Designing a minibinder against a Malassezia Roadblock/LAMTOR2 domain protein

The target is a Roadblock/LAMTOR2 domain-containing protein from Malassezia, and the sequence used here may be one domain of it. The site spans a helix, the neighboring beta strands and nearby loops.

Target sequence: MASAVPRPGEAPDEAVQILAHLTQHRQVRGCVTLTTDGRVLWSGGAAFVAGEGEATDALERVVQFVRDMLDVVTRHVDEVEADDELSLLRVRTKKYELLVTPSQKYVLVVMQEPGSG

Starting binder, 85 residues: MDLRELIKEIREYDGDDPEDAEAIAFGIILKLPANIFEMAEDGKSPEEIRREVRELIREAREKFPDIEEAQEDLEEIERILEKRR

The predicted pose of the binder on its target:
Amino acid sequence: MASAVPRPGEAPDEAVQILAHLTQHRQVRGCVTLTTDGRVLWSGGAAFVAGEGEATDALERVVQFVRDMLDVVTRHVDEVEADDELSLLRVRTKKYELLVTPSQKYVLVVMQEPGSG
Amino acid sequence: MDLRELIKEIREYDGDDPEDAEAIAFGIILKLPANIFEMAEDGKSPEEIRREVRELIREAREKFPDIEEAQEDLEEIERILEKRR
Repeated sequence: MASAVPRPGEAPDEAVQILAHLTQHRQVRGCVTLTTDGRVLWSGGAAFVAGEGEATDALERVVQFVRDMLDVVTRHVDEVEADDELSLLRVRTKKYELLVTPSQKYVLVVMQEPGSG
Repeated sequence: MDLRELIKEIREYDGDDPEDAEAIAFGIILKLPANIFEMAEDGKSPEEIRREVRELIREAREKFPDIEEAQEDLEEIERILEKRR
């Protein structure tokens, strides 16, 4: 199982099944959910989780990259237009694409194939 | 934790840019696993969790009727929820 094994019969199996579906369906390499202070709540997909459930080096590097980007972007978004908030941050490189969707409690990060959307 | 804030975000979305709508719909769907995980850690029963997720799916289907990939994902998630142990 992915990053956590809570009580039997509880929702984590369903959550893992949903992420597995999304990964196959959308060419997603990995997904990670962060708290607003940068702690990993959940991670999945081959880019971020090795076969034994261990976090990959890529997970740590992507999390740090996202935290640094969000630190800069969220401090300045409302300076362009008042009372604004970041809704979506999309970073497309030659080798991957990151989709970052912050909310009040979480930051969702998807690493996917470039141009797969 | 429950899905009410996420459902509120769905209800309050009023944008008309299809590219934004697609990204927002996908982001909402991707938030489901984390929210399910948090509800389970908070001690909610599987039945209560499924009920809240079904409500979110219904709201998202109504809000994003033209985002085909989102509709397909929501349909599959409903199917996953219906598989009981």

The binder lays its helix 2 across the target's helix and strands, while its helix 4 runs along the target's helix. All structures here, and all gains, losses and ties in binding, come from computation rather than measurement. Each mutant is made from, and compared with, the best design so far, called the template.

1. The first mutant combines F26W and F37M, both in helix 2. The binder's F26 rests on target L99, and its F37 on target P12. Modeling suggests that the binder gains affinity with these mutations, and the mutant becomes the template. W26 keeps target L99, reaches L22 and H25, and hydrogen bonds to Q112, while M37 settles against target L41 and Y106. Tryptophan offers a broader ring and an NH donor that phenylalanine lacks, and flexible methionine may fit the strands better, but either mutation could account for the gain.

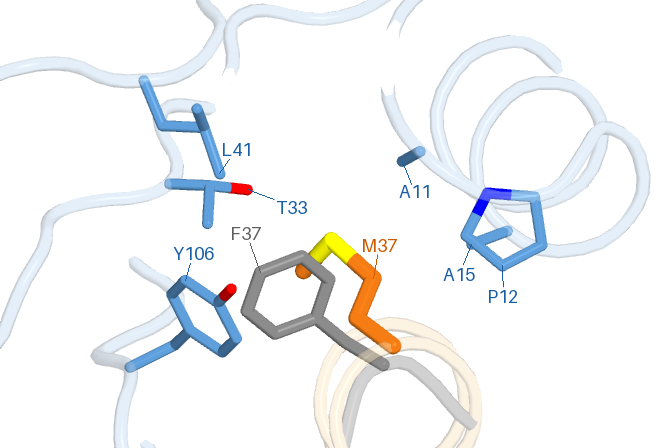
F37M near target P12, L41 and Y106, with the old binder laid onto the new pose; in close-ups the old side chain is gray, the new one orange and target residues blue. In every panel, a dashed line is a polar contact in that particular model; some don't hold up in repeat predictions, and the text doesn't count them.

2. E69Q alters a helix 4 glutamate that only grazes target H25. The predicted binding outlook is strongly positive, and E69Q joins the template. Q69 now packs against target H25, and binder I29 meets target L22, although binder P33 leaves target L108. Glutamine is about the size of glutamate, so the likely advantage is that a neutral amide is easier to bury beside the histidine than a charged carboxylate.

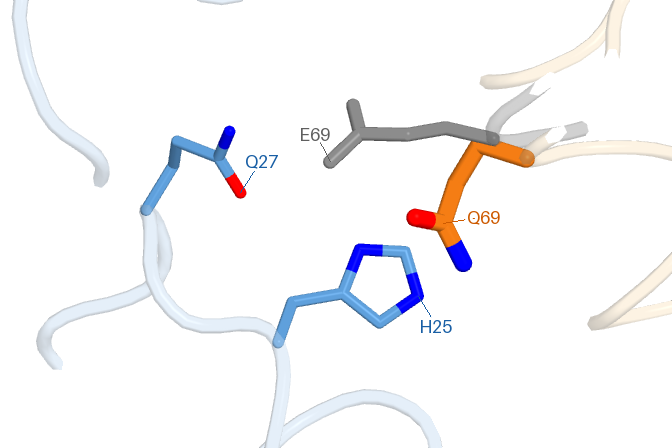
E69Q beside target H25 and Q27.

3. K31R replaces a helix 2 lysine that hydrogen bonds to target S87 and lies against S87 and T101. One would expect this mutant to bind more weakly than the template, so lysine stays. R31 bonds to both the side chain and backbone of target S87 and still touches T101, but no longer packs on S87. The contacts do not clearly explain the loss, though the bulkier guanidinium group may fit less comfortably.

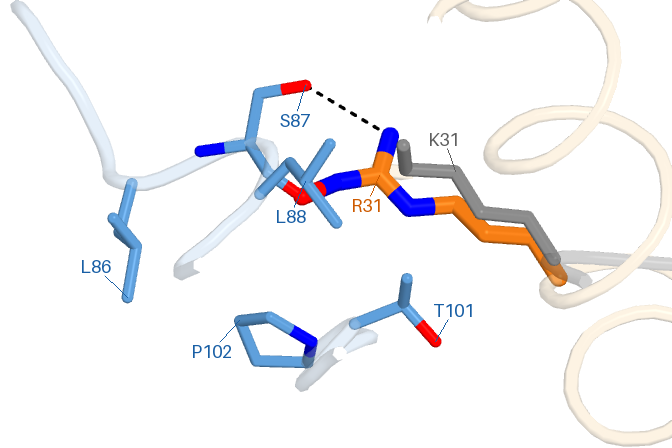
K31R with target S87, L88 and T101.

4. P33G and E38Y both fall in helix 2. Binder P33 sits on target I18 and L19, while binder E38 hydrogen bonds to target S103 and the backbone of Q104 and K105. The predicted effect is a far looser hold on the target, and neither mutation is kept. G33 hardly reaches target I18. Y38 packs on target Y106 and bonds to the backbone of L108, but the bonds to the loop are gone, as is a salt bridge from binder E41 to target K105. Lost nonpolar packing and lost loop bonds could both contribute.

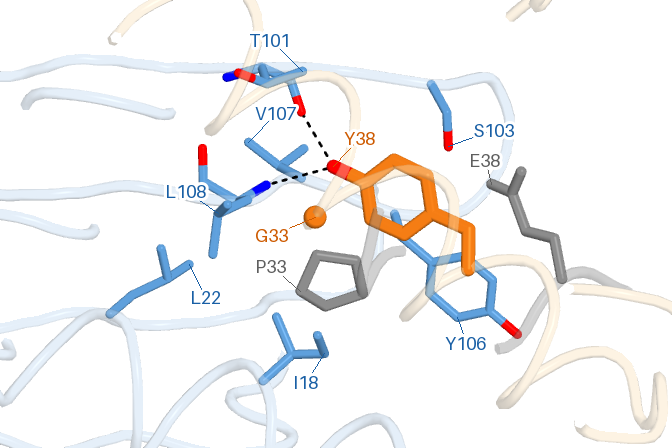
E38Y and P33G with target I18, S103, Y106 and L108.

5. Q69M and L81K change helix 4, where Q69 leans on target H25 and L81 just brushes target E14. Modeling suggests a large loss of affinity, so the template stands. M69 still contacts target H25 and K81 packs on target E14, but binder I29 loses target L22. Together with mutant 2, this may mean that position 69 prefers a neutral but polar side chain, although L81K could also be responsible.

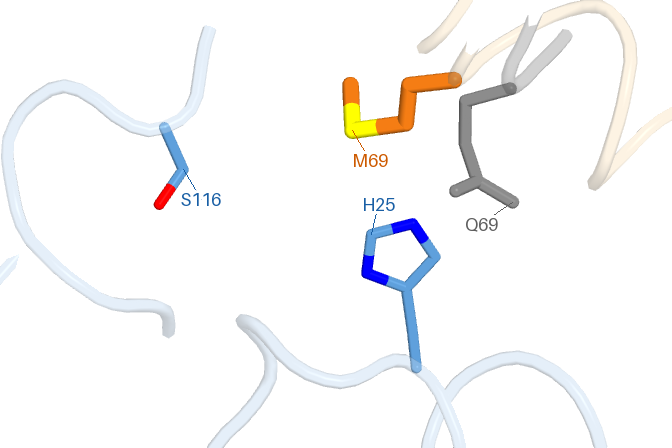
Q69M near target H25 and S116.

6. L30P replaces a helix 2 leucine that nestles against L99, L108 and V110 on the target's strands. The computed outlook for binding is strongly negative, and leucine is retained. P30 touches only target T101 and L108, and binder W26 loses target L22, V28 and its bond to Q112. Proline is shorter and lacks a backbone NH, so it probably both underfills the hydrophobic patch and distorts the turn carrying W26.

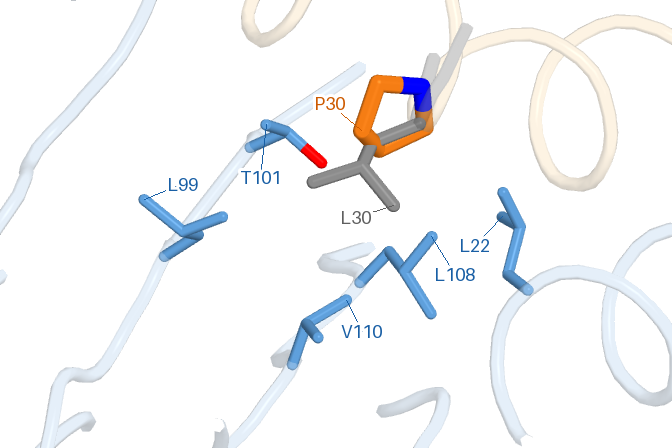
L30P facing target L99, T101, L108 and V110.

7. I29V in helix 2 comes with I77L in helix 4. These isoleucines contact target L22 and I18, respectively. One would expect the mutant to bind far more weakly than the template, and it is set aside. Both new residues keep their partners, but binder L30 loses target L108, binder Q69 leaves target H25, and binder D73 loses its bond to target H21. Small changes in hydrophobic shape may shift how the helices sit, though the two mutations cannot be separated.

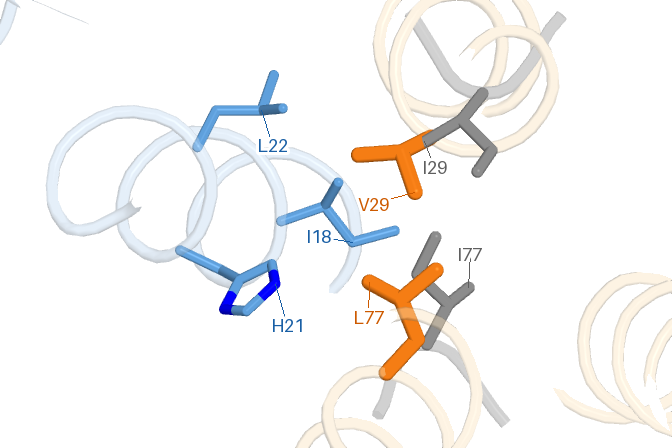
I29V and I77L with target I18, H21 and L22.

8. D42E lengthens a helix 2 aspartate that forms a salt bridge with target K105, and D73F replaces a helix 4 aspartate that hydrogen bonds to target H21 and H25. The modeled effect is a much looser hold, so both aspartates stay. E42 has no lasting target contact, and F73 packs on target H21 and L22 without the hydrogen bonds. Binder W26 also loses its bond to target Q112. The added nonpolar contact apparently cannot repay the polar interactions given up.

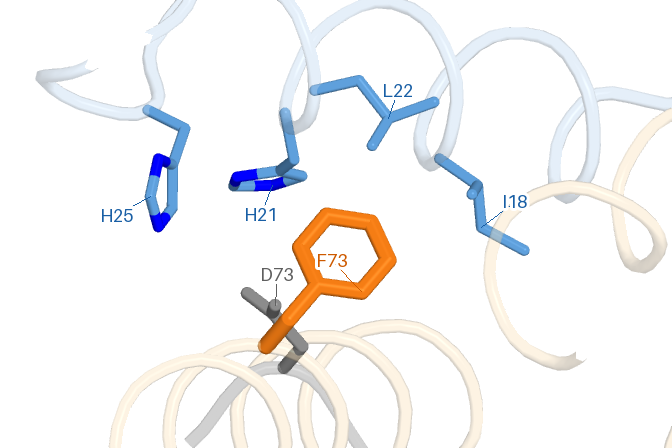
D73F among target I18, H21, L22 and H25.

9. K31M and A34G in helix 2 are joined by R50I in helix 3. Binder K31 bonds to target S87, A34 lightly touches target S103 and Y106, and R50 forms a salt bridge with target E14. Modeling suggests that affinity falls sharply, and the template is unchanged. M31 preserves the packing but not the hydrogen bond, G34 remains marginal, and I50 loses touch with the target. The missing polar links are plausible causes, as is glycine's tendency to destabilize helices.

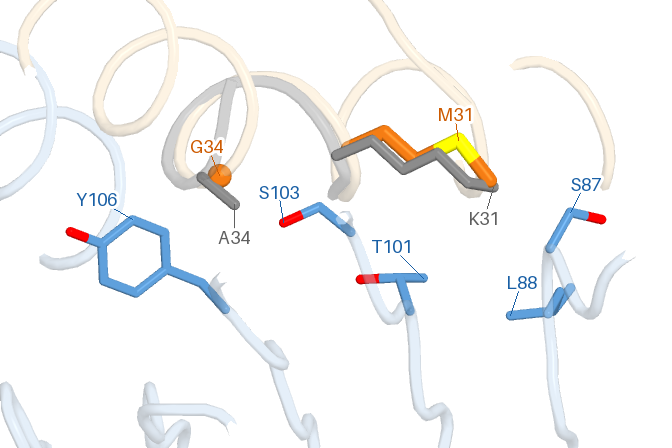
K31M and A34G with target S87, T101, S103 and Y106.

10. L30F enlarges the helix 2 leucine lying on target L99, L108 and V110, and E76D shortens a helix 4 glutamate lying on target H21. The predicted binding outlook is strongly negative, and neither is carried forward. F30 keeps the leucine's partners and adds target T101, and D76 still meets target H21, but binder Q69 comes off target H25. The ring may be too bulky for the binder to seat as before, though E76D could share the blame. Touching more residues need not mean a better fit.

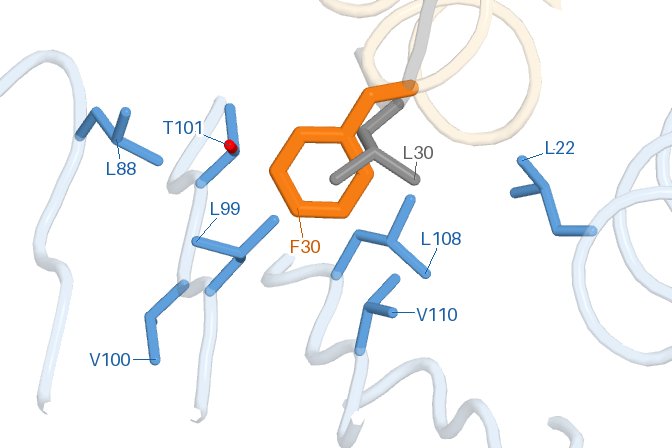
L30F against target L99, T101, L108 and V110.

11. A40F in helix 2 is paired with D73E in helix 4. Binder A40 skims target P12, and D73 bonds to target H21 and H25. One would expect this mutant to bind much more weakly, so the template is kept. F40 packs on target P6 and P12, and E73 keeps the histidine bonds, yet binder W26 loses its packing on target L22, H25 and V28. W26 also suffers in mutant 8, which hints that larger residues at binder position 73 displace it, although neither mutant isolates that effect.

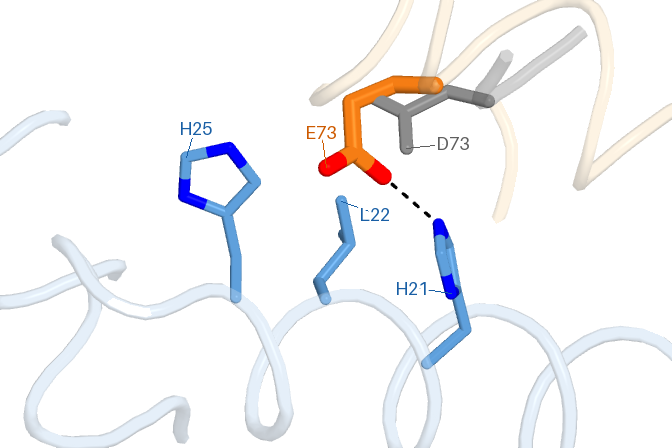
D73E beside target H21, L22 and H25.

12. G27E and A34L enlarge two small residues in helix 2. G27 makes no consistent target contact, and A34 scarcely reaches target S103 and Y106. The predicted effect is a tighter hold, and both mutations enter the template. E27 packs on target L88 and forms a salt bridge with R90, while L34 lies against target T101, S103, V107 and L108. Charge pairing, the filling of spare space and a steadier helix without glycine may all help.

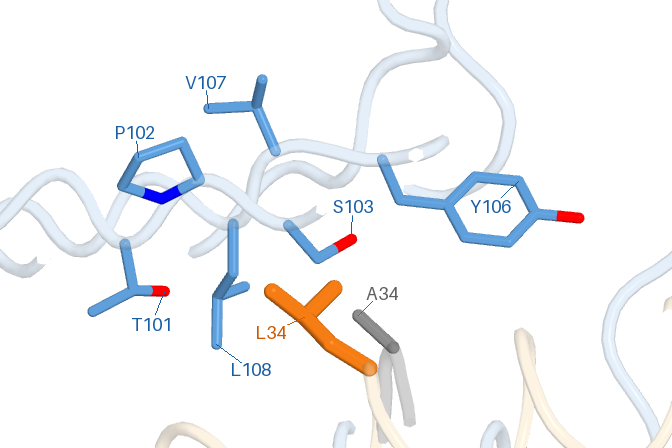
A34L with target T101, S103, V107 and L108.

13. E38D and E41G in helix 2 come with R84N in helix 4. Binder E38 bonds to the target loop from S103 to K105, E41 rests on target K105, and R84 has no stable partner on the target. Modeling suggests a gain in affinity, making this mutant the template. D38 keeps the loop bonds and adds one from its own backbone to target K105, which G41 hardly touches. N84 packs on target E14 and bonds to Q17. The shorter acid and the new amide are both plausible contributors, but none of these mutations is tested alone.

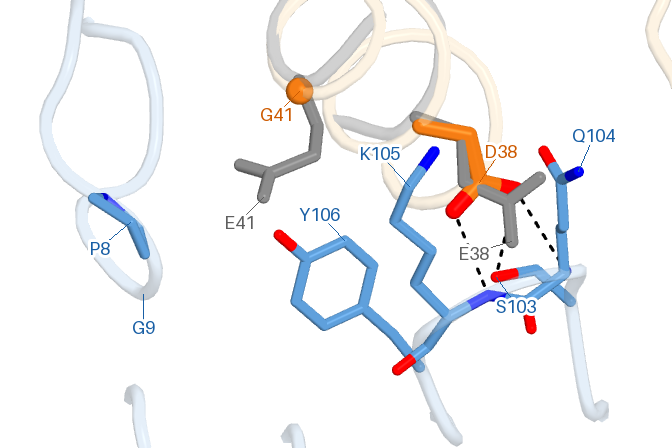
E38D and E41G beside target S103, Q104, K105 and Y106.

14. W26T and L34Y both alter helix 2. Binder W26 contacts target L22, H25 and V28 and bonds to Q112, while L34 contacts target S103, Y106, V107 and L108. The computed binding outlook is strongly negative, and the mutant is dropped. T26 bonds to the target's R26 instead, Y34 packs only on target L108, and binder E27 loses its salt bridge to target R90. Threonine is probably too small to stand in for tryptophan, and tyrosine may be too large for the space leucine fills.

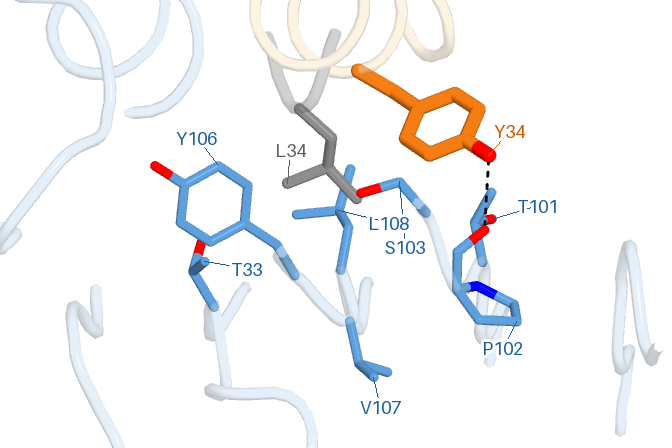
L34Y near target S103, Y106, V107 and L108.

15. E62K reverses the charge of a helix 3 residue with no sustained target contact, and K83R replaces a helix 4 lysine that grazes target Q17. One would expect the mutant to bind about as tightly as the template, which stays in place. K62 remains out of contact and R83 just brushes target Q17, so both positions are probably too peripheral to matter much.

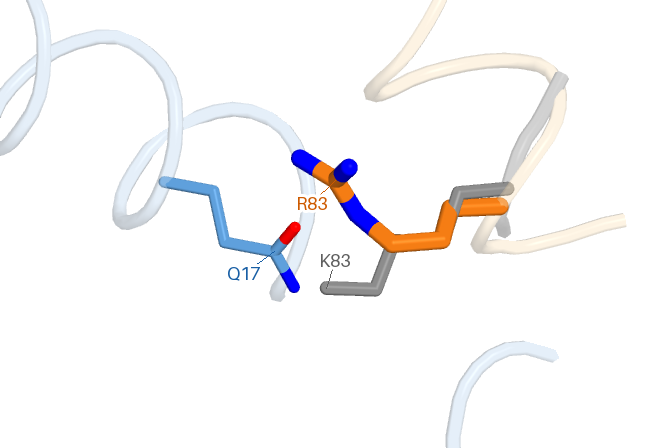
K83R near target Q17.

16. A40S adds a hydroxyl to a helix 2 alanine that, in the current template, packs on target P12. The predicted hold is neither appreciably tighter nor looser, and alanine is kept. S40 makes the same contact, suggesting that either small side chain serves at this edge of the site.

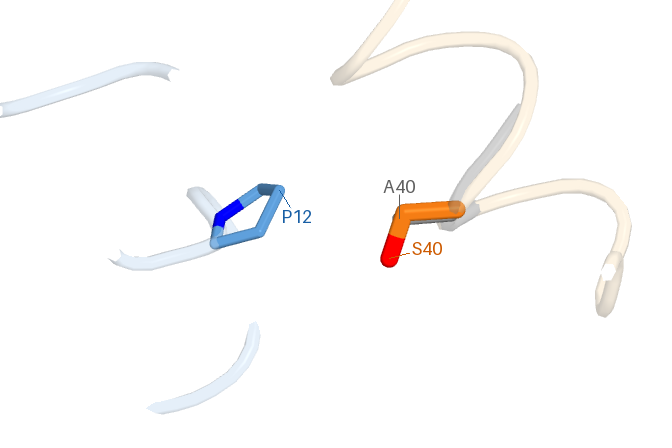
A40S beside target P12.

The best design overall is mutant 13, which carries F26W, G27E, A34L, F37M, E38D, E41G, E69Q and R84N. It is predicted to bind far better than the starting design, and its interface is modeled with confidence.

Final sequence: MDLRELIKEIREYDGDDPEDAEAIAWEIILKLPLNIMDMAGDGKSPEEIRREVRELIREAREKFPDIEQAQEDLEEIERILEKNR

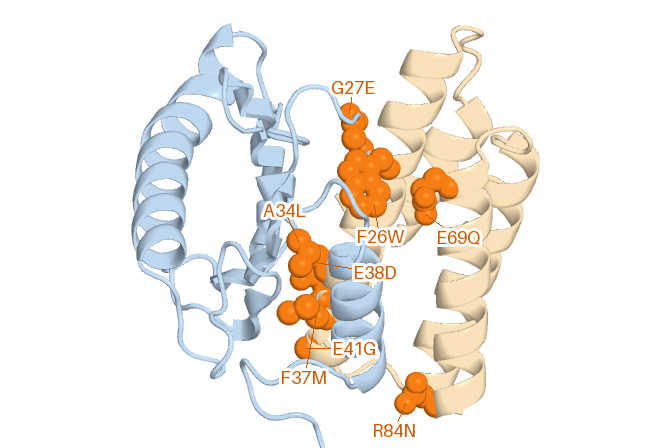
The final complex, with the target pale blue, the binder pale orange and side chains that differ from the start as orange spheres.

The predictions favor a closely fitted hydrophobic center on binder helix 2. Tryptophan at 26 spans target L22, H25 and V28 and bonds to Q112. Leucines at binder positions 30 and 34 cover the target's strands, and methionine at 37 lies between target A15 and Y106. Binder I29, P33 and I77 cover the nonpolar face of the target helix around I18 and L22.

Around this center, they favor matched polar groups. The best-isolated preferences are neutral glutamine over glutamate at binder position 69, beside target H25, and lysine over arginine at 31, beside target S87. Combined mutants support short acids at binder positions 38, 42 and 73, facing the target's S103 to K105 loop, K105 itself, and H21 and H25, respectively. They also support binder E27 opposite target R90, R50 opposite target E14, and N84 opposite target Q17.

The predictions argue against proline at binder position 30 and, less certainly because the mutations come in groups, against aromatic rings at 30, 34 or 38, larger residues at 73, small ones at 26 or 33, and trading hydrogen bonds or salt bridges for nonpolar side chains. Even conservative swaps within the interface deserve caution, since they can disturb contacts elsewhere.